# An antibody interface with a PRC-barrel protein

The target is a PRC-barrel domain-containing protein from Gammaproteobacteria bacterium TMED182. The site considered here comprises a helix bearing both charged and small nonpolar side chains, a neighbouring strand, and the adjoining loops. The binder is an antibody Fv.

Target sequence: MQQGDIVSIVTISGEYVGEVSEFLSDNSIRLSNPRMILSDGKGQMGFAKGICVSGVESPEEQIFMSYVFIAETNDKVANAWKEATSQIITAPKPTLVK

Starting antibody: VH: QVQLVQSGAEVKKPGSSVKVSCKASGYTFDDFLVHWVRQAPGQGLEWMGWIYSFMSFTQYNEKFKGRVTITADKSTSTAYMELSSLRSEDTAVYYCARKDDYELYWGQGTTVTVSS VL: DIQMTQSPSSLSASVGDRVTITCKASQNVNNNLAWYQQKPGKAPKSLISSASYLQSGVPSRFSGSGSGTDFTLTISSLQPEDFATYFCQQYHSDPRTFGQGTKVEIK

Predicted complex (target, then binder):
Amino acid sequence: MQQGDIVSIVTISGEYVGEVSEFLSDNSIRLSNPRMILSDGKGQMGFAKGICVSGVESPEEQIFMSYVFIAETNDKVANAWKEATSQIITAPKPTLVK
Amino acid sequence: QVQLVQSGAEVKKPGSSVKVSCKASGYTFDDFLVHWVRQAPGQGLEWMGWIYSFMSFTQYNEKFKGRVTITADKSTSTAYMELSSLRSEDTAVYYCARKDDYELYWGQGTTVTVSS
Amino acid sequence: DIQMTQSPSSLSASVGDRVTITCKASQNVNNNLAWYQQKPGKAPKSLISSASYLQSGVPSRFSGSGSGTDFTLTISSLQPEDFATYFCQQYHSDPRTFGQGTKVEIK
């Protein structure tokens, strides 16, 4: 797990998805474009409007400290995160032709 | 090539609801992401929200929150947009647009007319 | 919300002319800007994403430039089929918002 990966972190306050900007010491991480996961308990998910009530609604970066664990975000949730944060996959991949 | 086919035009009375469908035709096996955009006569485009069919991830334009519901059916590659409590200013052409890794594909549009 | 303001609201030009349309965002949108073409009675068509990335099947006479708040769509040599209304759209933050449009008429 390294800088630039899309990761999910679980904290006592909730689950968050973002791109690793920097690993910090002492169980701390800086995420780019973090979003908080919401679930209705019935199989529907979404992103909360903000990370915290009194903070910037869509911060470009946020430090998370004392998280419970960190995991690689699955490809489907990463796709939703990319759409929510305007991360675009726009170019056709080159085709290896012989 | 993916084509998006929307349901037909509708004439509705104020206070009622409309549900527009958007079906992908052609080759679609995976989860899909669909945006809904509307255009009132003689006006610009207005984004309403999007859905990603995996776990029904949705985001709404707050202007429409409470009146709009966007859903998806993966088995038929179809997205739906339902707008309730219709008003005359909701008269518009409603477009779906599907995004995949490479392109944004637009439906043909669905005209919704709200009049008494 | 991020407001997108286009200039001009309309223009007339001859086939072969160089056409420039500008789009200004009320806040920094980095390069998260798209351009669309819409012909009367038709759905919009994607032209450019990421401010300058030409979409598949779009003629090379179309180009985009800019970043931050100021963006430009250029048609290097206007063709009869380019008669349309052009919209910019930011997708940097929700709600995604569009410019009011620029109508390009051919003399």
């Amino acid at each position: 797990m390294q800088q630039g990966d899309i990761v999910s972190i679980v904290t006592i306050s909730g689950e968050y998805v973002g791109e690793v900007s920097e690993f910090l010491s002492d169980n701390s991480i800086r995420l780019s474009n973090p979003r908080m996961i919401l679930s209705d308990g019935k199989g529907q998910m979404g992103f909360a409007k903000g990370i915290c009530v009194s903070g910037v609604e869509s911060p470009e970066e946020q430090i998370f400290m004392s998280y419970v664990f960190i995991a690689e975000t699955n490809d489907k949730v990463a796709n939703a995160w990319k759409e929510a944060t305007s991360q675009i996959i726009t170019a056709p991949k080159p085709t290896l032709v012989k | 090539q993916v084509q998006l086919v929307q349901s037909g035009a509708e004439v509705k009375k104020p206070g009622s609801s409309v549900k527009v469908s958007c079906k992908a035709s052609g080759y679609t096996f995976d989860d899909f992401l669909v945006h809904w955009v509307r255009q009132a006569p003689g006006q610009g485009l207005e984004w309403m929200g999007w859905i990603y069919s995996f776990m029904s991830f949705t985001q709404y334009n707050e202007k429409f929150k409470g009146r709009v519901t966007i859903t998806a059916d993966k088995s038929t590659s179809t997205a739906y947009m339902e707008l309730s409590s219709l008003r005359s200013e909701d008269t518009a052409v409603y477009y779906c647009a599907r995004k995949d890794d490479y392109e944004l594909y637009w439906g043909q549009g669905t005209t919704v007319t709200v009049s008494s | 919300d991020i407001q997108m303001t286009q200039s001009p609201s309309s223009l007339s030009a001859s086939v072969g002319d160089r056409v420039t349309i500008t789009c200004k965002a009320s806040q920094n949108v980095n390069n998260n800007l798209a351009w669309y073409q819409q012909k009367p009675g038709k759905a919009p068509k994607s032209l450019i994403s990421s401010a300058s990335y030409l979409q598949s099947g779009v003629p090379s006479r179309f180009s985009g430039s800019g970043s931050g708040t100021d963006f430009t769509l250029t048609i290097s040599s206007l063709q009869p089929e380019d008669f349309a209304t052009y919209f910019c759209q930011q997708y940097h933050s929700d709600p995604r918002t569009f410019g009011q449009g620029t109508k390009v008429e051919i003399k």

Residues are numbered sequentially along each chain, not by an antibody convention. All structures and effects on binding described here come from computation, not from measurement.

In the starting model, the second heavy-chain loop, CDR-H2, covers the target's strand at M45 to F47 and its helix from K76 to A84. Polar side chains from both antibody chains converge on target E83. Each mutant is compared with the parent sequence, meaning the best design up to that point.

## The helix glutamate and its surroundings

Mutation of H to L at heavy-chain position 35 is predicted to weaken binding. The histidine hydrogen-bonds to target E83, whereas the mutant cannot be placed reliably on the target. Leucine has no hydrogen-bond donor in its side chain, so it probably leaves the carboxylate less well satisfied. H35 is retained.

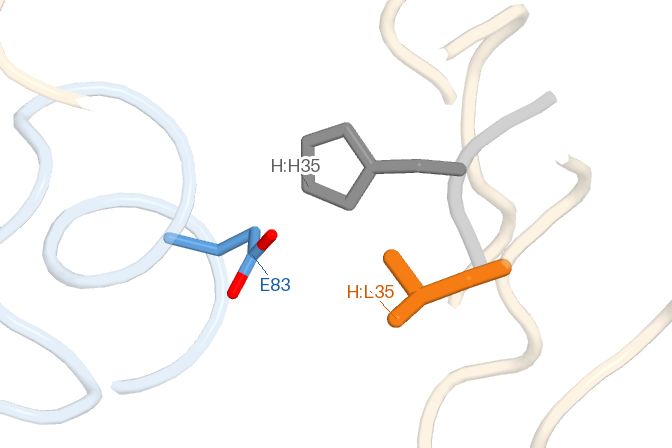
Heavy-chain H to L at position 35 beside target E83, with the old side chain in gray, the new one in orange and the target in blue. The close-ups each come from a single predicted structure, whose polar contacts are dashed; only those that persist from model to model count as bonds in the text.

Replacing K with R at heavy-chain position 99 is predicted to strengthen binding. Lysine forms a salt bridge with target E83 and rests against target I88; arginine keeps the bridge and gives up the I88 contact as the antibody shifts position. Its broader guanidinium group may meet the carboxylate with better geometry. This mutant becomes the parent sequence.

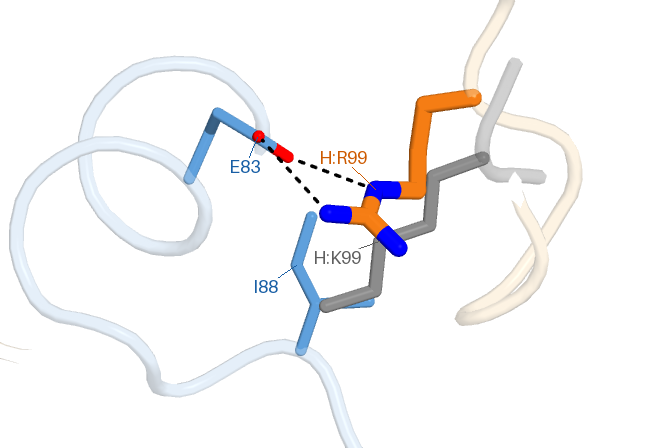
Heavy-chain K to R at position 99, with target E83 and I88.

Two heavy-chain mutations, L to G at position 33 and D to T at position 101, are together predicted to weaken binding greatly. In the parent, L33 lies against target E83 and D101 only grazes target I88. The mutant's placement is uncertain. Removing the leucine side chain plausibly exposes the polar contacts around E83, although the two effects cannot be separated. Neither mutation is kept.

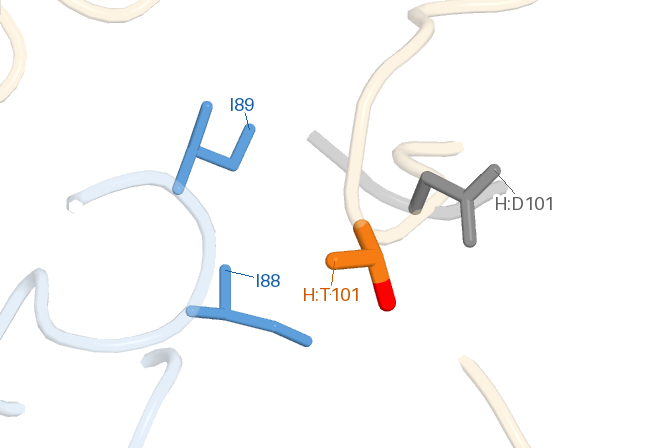
Heavy-chain D to T at position 101, with target I88 and I89.

## The heavy-chain loops along the strand and helix

The next mutant combines F to S at heavy-chain position 57 with T to K at position 58, and the pair is predicted to weaken binding sharply. F57 normally spans target I37, M45, G46, F47 and A80, while T58 shares a backbone hydrogen bond with target M45. No dependable complex emerges, but serine is unlikely to fill the hydrophobic space left by the ring. The parent sequence stands.

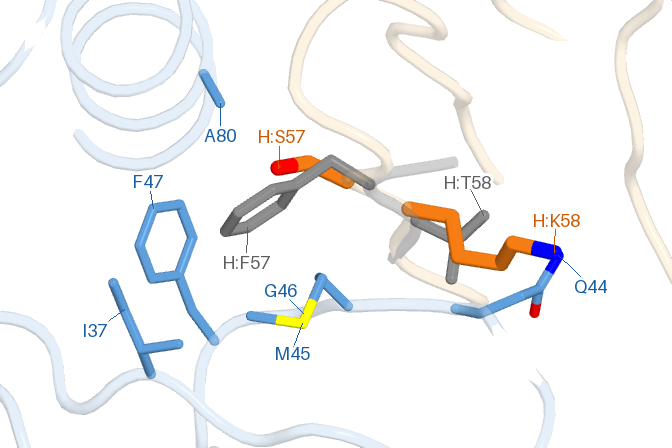
Heavy-chain F to S at position 57 and T to K at position 58, overlaid on the parent's pose near target I37, Q44 to F47 and A80.

On its own, T to L at heavy-chain position 58 is predicted to weaken binding. The backbone hydrogen bond to target M45 gives way to a marginal contact. Threonine branches at its β-carbon and favors an extended backbone, which leucine may support less well. The mutation is discarded.

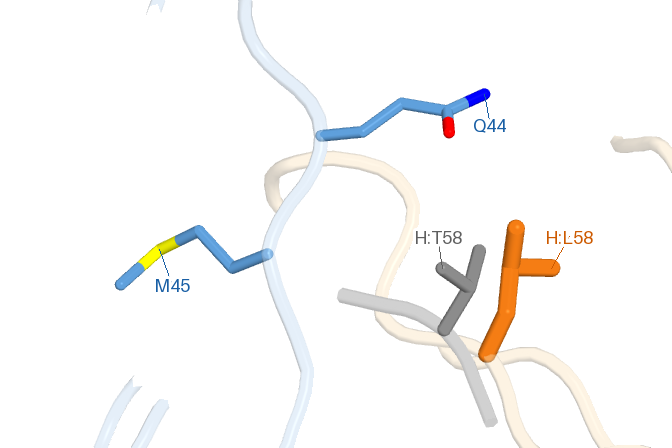
Heavy-chain T to L at position 58, with target Q44 and M45.

Pairing F to L at heavy-chain position 54 with R to K at position 99 is predicted to weaken binding substantially. In the parent, F54 covers target K76 and V77, and R99 pairs with target E83; the mutant's contacts are unresolved. The return to lysine undoes an earlier gain, and losing the ring may add to the cost. Both parent residues stay.

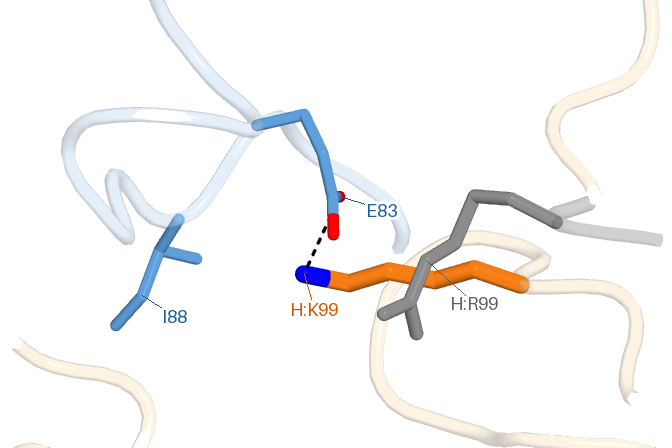
Heavy-chain R to K at position 99, with target E83 and I88.

When D to W at heavy-chain position 31 accompanies Y to H at position 102, binding is predicted to weaken. The mutations remove an aspartate that forms a salt bridge with target K76 and a tyrosine that lies on target I89 and T90. Either loss could matter, and without a reliable model of the mutant the cause remains open. The pair is dropped.

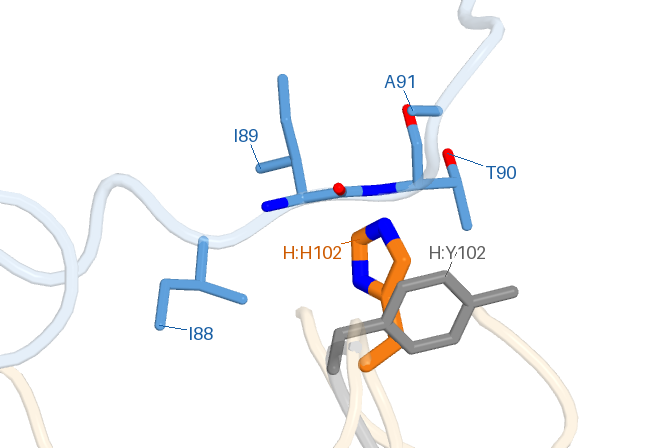
Heavy-chain Y to H at position 102, overlaid on the parent's pose beside target I88 to A91.

The single mutation S to D at heavy-chain position 56 is predicted to weaken binding greatly. Serine sits against target Q44, while the aspartate mutant finds no convincing placement. A larger, charged group may be hard to accommodate so close to the strand. Serine remains.

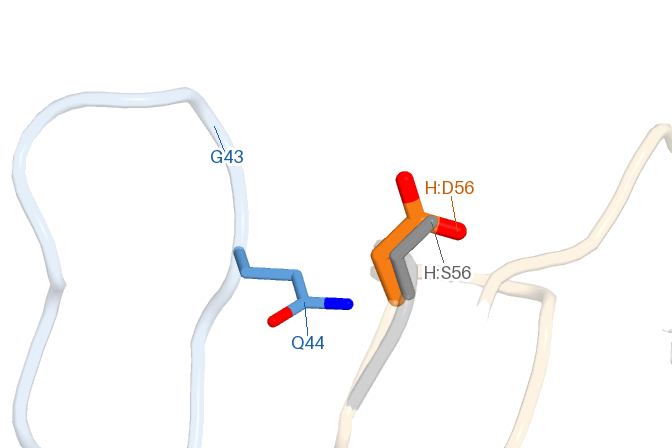
Heavy-chain S to D at position 56, with target G43 and Q44.

Changing M to K at heavy-chain position 55 and D to E at position 100 is predicted to strengthen binding. K55 preserves methionine's contact with target M45 and adds a backbone hydrogen bond to it, while heavy-chain F57 regains contact with target V77. Neither residue at position 100 touches the target consistently. Better seating of CDR-H2 is a plausible explanation, though neither mutation is tested alone. Both enter the parent sequence.

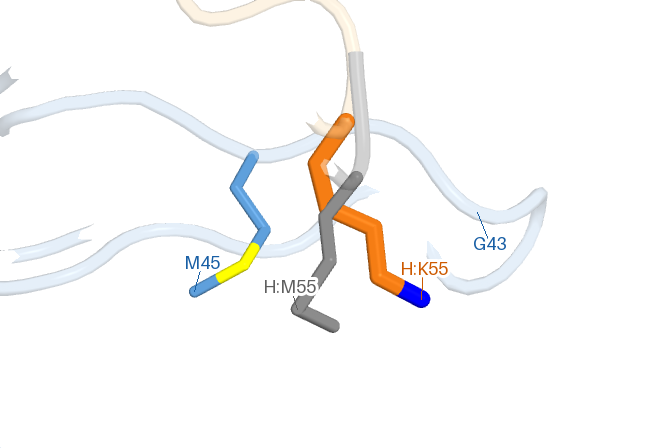
Heavy-chain M to K at position 55, with target G43 and M45.

With F to Y at heavy-chain position 54 and T to V at position 58, binding is predicted to strengthen. Y54 reaches target V77 as well as K76. Threonine has only a glancing contact with target M45 in this parent, whereas V58 forms a backbone hydrogen bond with it and lies against target Q44.

Nearby, heavy-chain K55 loses its hold on target M45, heavy-chain S56 gains a backbone bond to that residue, and heavy-chain framework residues Y60 and I70 hydrogen-bond to target Q44. Valine is β-branched like threonine and unlike leucine or lysine, consistent with a preference for an extended backbone at position 58. The gain nevertheless belongs to the pair, and both are carried forward.

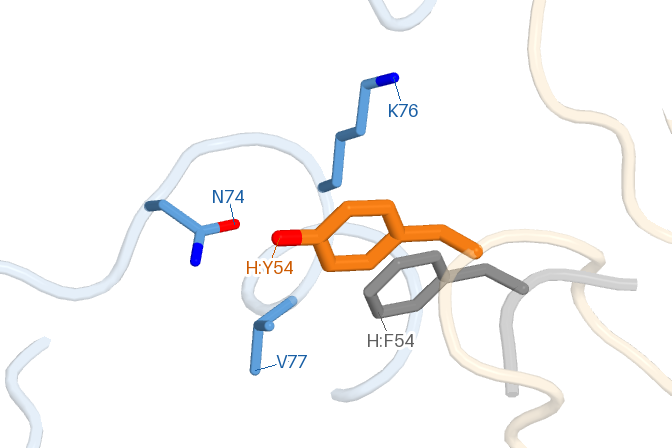
Heavy-chain F to Y at position 54, with target N74, K76 and V77.

## The light-chain edge and the central contacts

Mutation of N to K at light-chain position 30 is predicted to leave binding essentially unchanged. Asparagine has no persistent target contact, and lysine forms a salt bridge with target E60. At the edge of the interface, such a bridge may only just repay the cost of displacing water and ordering a flexible side chain. The parent keeps asparagine.

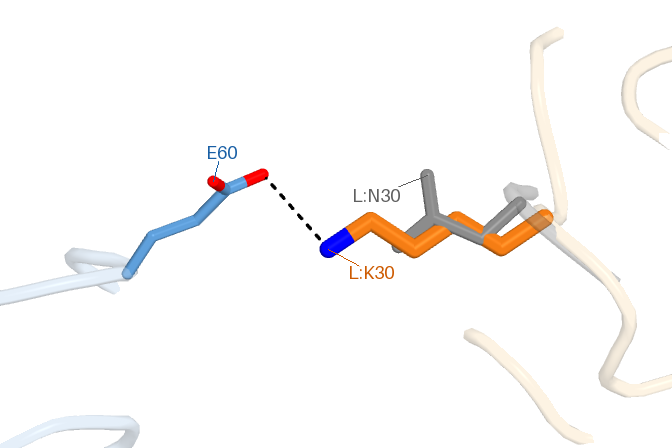
Light-chain N to K at position 30, with target E60.

Introducing W to H at heavy-chain position 50 alongside Y to R at position 52 is predicted to weaken binding severely. The parent's rings cover the target helix, W50 at E83 and A84, and Y52 at K76 and A80. The mutant yields no trustworthy arrangement, but a smaller polar ring and a flexible cation probably suit this alanine-bearing face poorly. Neither is adopted.

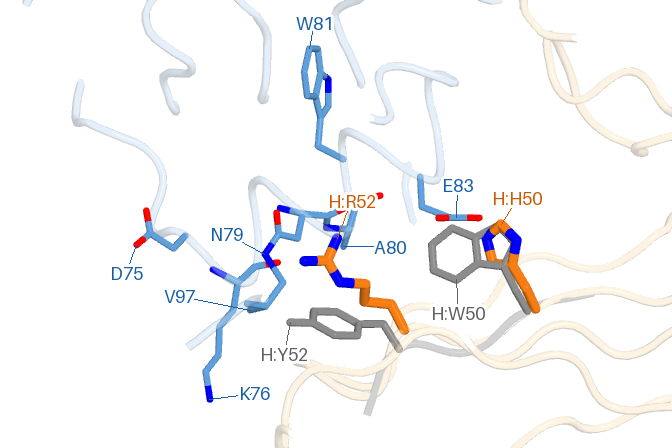
Heavy-chain W to H at position 50 and Y to R at position 52, overlaid on the parent's pose near target residues including K76, N79, A80 and E83.

K to P at heavy-chain position 55, combined with R to V at light-chain position 96, is predicted to weaken binding greatly. K55 now only brushes target G43 to M45, but R96 engages both the charge and the backbone of target E83. The new contacts cannot be assigned. Valine cannot replace those polar interactions, and proline may also distort CDR-H2. The parent is unchanged.

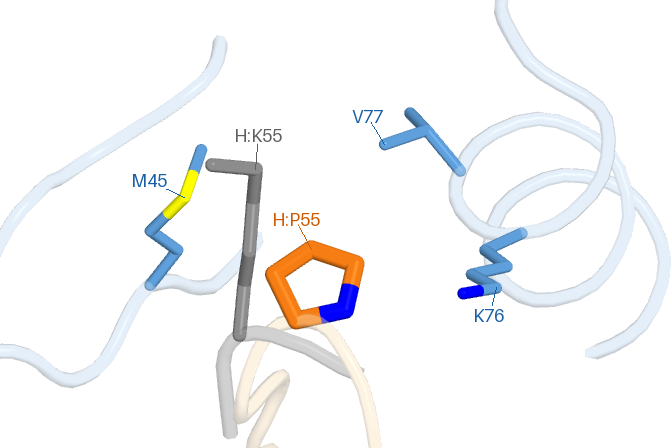
Heavy-chain K to P at position 55, with target M45, K76 and V77.

Predicted binding stays about level after L to I at heavy-chain position 33 and F to W at position 57. Isoleucine maintains the contact with target E83, and tryptophan keeps phenylalanine's partners while reaching target I37. Heavy-chain K55 and Q59 gain hydrogen bonds to the target strand, but heavy-chain Y54 loses target V77. These conservative mutations appear tolerated together, although the added contacts bring no net benefit and the pair is not kept.

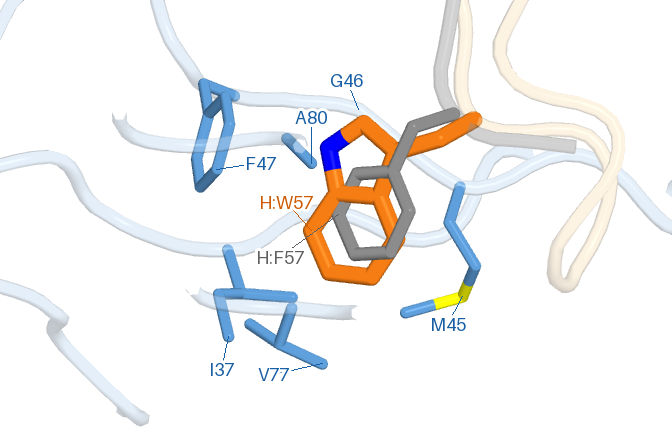
Heavy-chain F to W at position 57, with target I37, M45 to F47, V77 and A80.

Substituting R to H at heavy-chain position 99 is predicted to weaken binding. The salt bridge to target E83 disappears, and histidine rests on target I89 instead. Being shorter and mostly neutral, it is probably a poor partner for the glutamate. Arginine is retained.

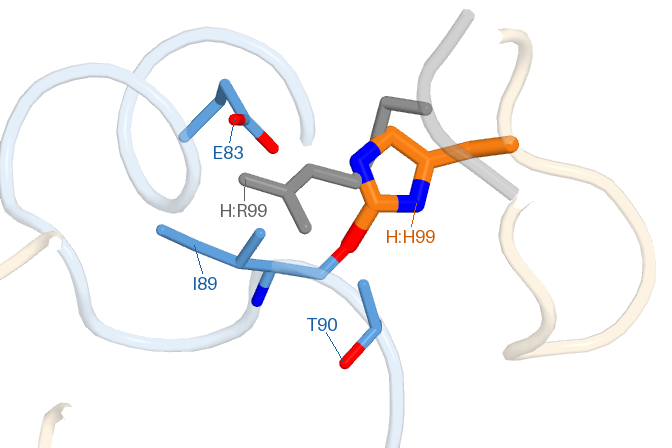
Heavy-chain R to H at position 99, with target E83, I89 and T90.

## The loops flanking the target strand

Together, D to S at heavy-chain position 30 and D to P at light-chain position 94 are predicted to weaken binding. Position 30 makes no lasting target contact in either form. Light-chain D94 has a backbone hydrogen bond with target K49, whereas proline merely skims target A84 and S86. Light-chain Y91 also loses its packing against target S86, though heavy-chain Q59 gains a bond to the backbone of target A84. Proline may reshape CDR-L3 unfavorably, and the pair is set aside.

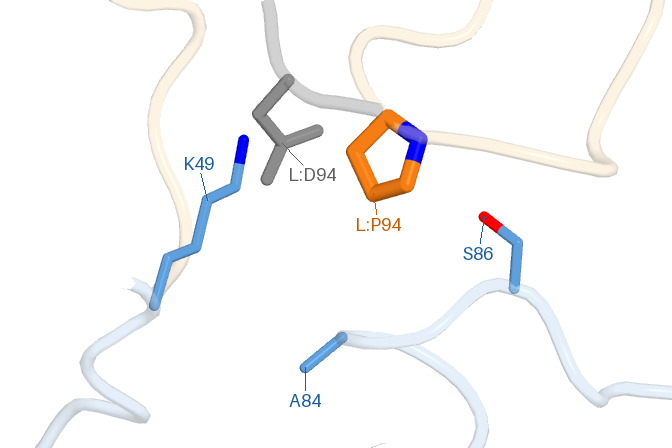
Light-chain D to P at position 94, with target K49, A84 and S86.

Combining S to I at heavy-chain position 56 with D to W at position 101 is predicted to weaken binding sharply. I56 still touches target Q44 but lacks serine's backbone bond to target M45, and heavy-chain Y60 and I70 lose their bonds to Q44. W101 reaches target K93 and P94, where aspartate only grazed I88, and heavy-chain K74 no longer lies near the like charge of target K76. These changes evidently do not compensate. As with aspartate, a larger residue at position 56 may disturb the strand pairing. Neither mutation is kept.

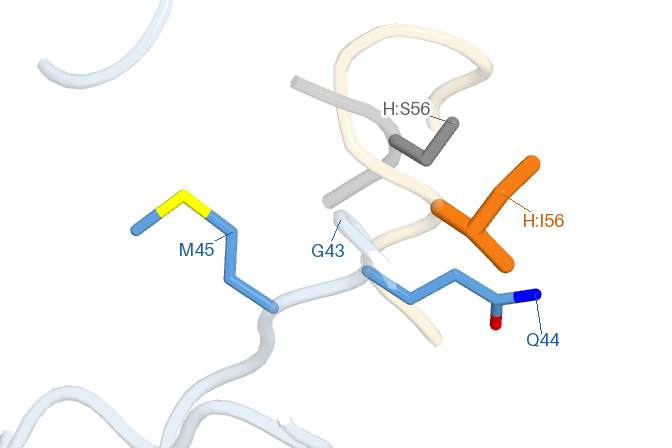
Heavy-chain S to I at position 56, with target G43, Q44 and M45.

## The interface as a whole

The best design carries five heavy-chain mutations: F to Y at position 54, M to K at 55, T to V at 58, K to R at 99 and D to E at 100. Collectively they are predicted to strengthen binding greatly over the starting antibody, although confidence in the modelled interface is only moderate.

Final antibody: VH: QVQLVQSGAEVKKPGSSVKVSCKASGYTFDDFLVHWVRQAPGQGLEWMGWIYSYKSFVQYNEKFKGRVTITADKSTSTAYMELSSLRSEDTAVYYCARREDYELYWGQGTTVTVSS VL: DIQMTQSPSSLSASVGDRVTITCKASQNVNNNLAWYQQKPGKAPKSLISSASYLQSGVPSRFSGSGSGTDFTLTISSLQPEDFATYFCQQYHSDPRTFGQGTKVEIK

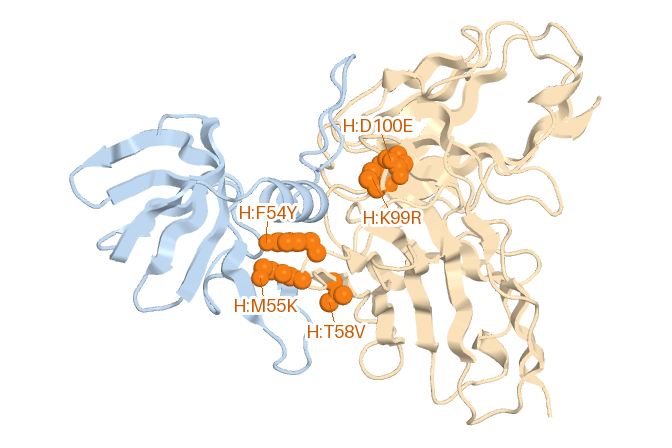
The final complex, with the target in pale blue, the antibody in pale orange and side chains that differ from the start as orange spheres.

The predictions favor surrounding target E83 with positive charge and hydrogen-bond donors: arginine at heavy-chain 99 and light-chain 96, and histidine at heavy-chain 35, with an aliphatic residue at heavy-chain 33. They also favor aromatic rings at heavy-chain 50, 52, 54 and 57 across the helix and strand, and aspartate at heavy-chain 31 opposite target K76, though much of this evidence comes from paired mutations. Backbone pairing with target M45 appears best served by a small, neutral residue at heavy-chain 56 and a β-branched one at 58.

The changes to avoid, on these predictions, are removing the polar partners of E83, shrinking the aromatic surface, adding bulk or charge at heavy-chain 56 and, more tentatively, placing proline in the contacting loops. An extra peripheral salt bridge offers little predicted benefit by itself.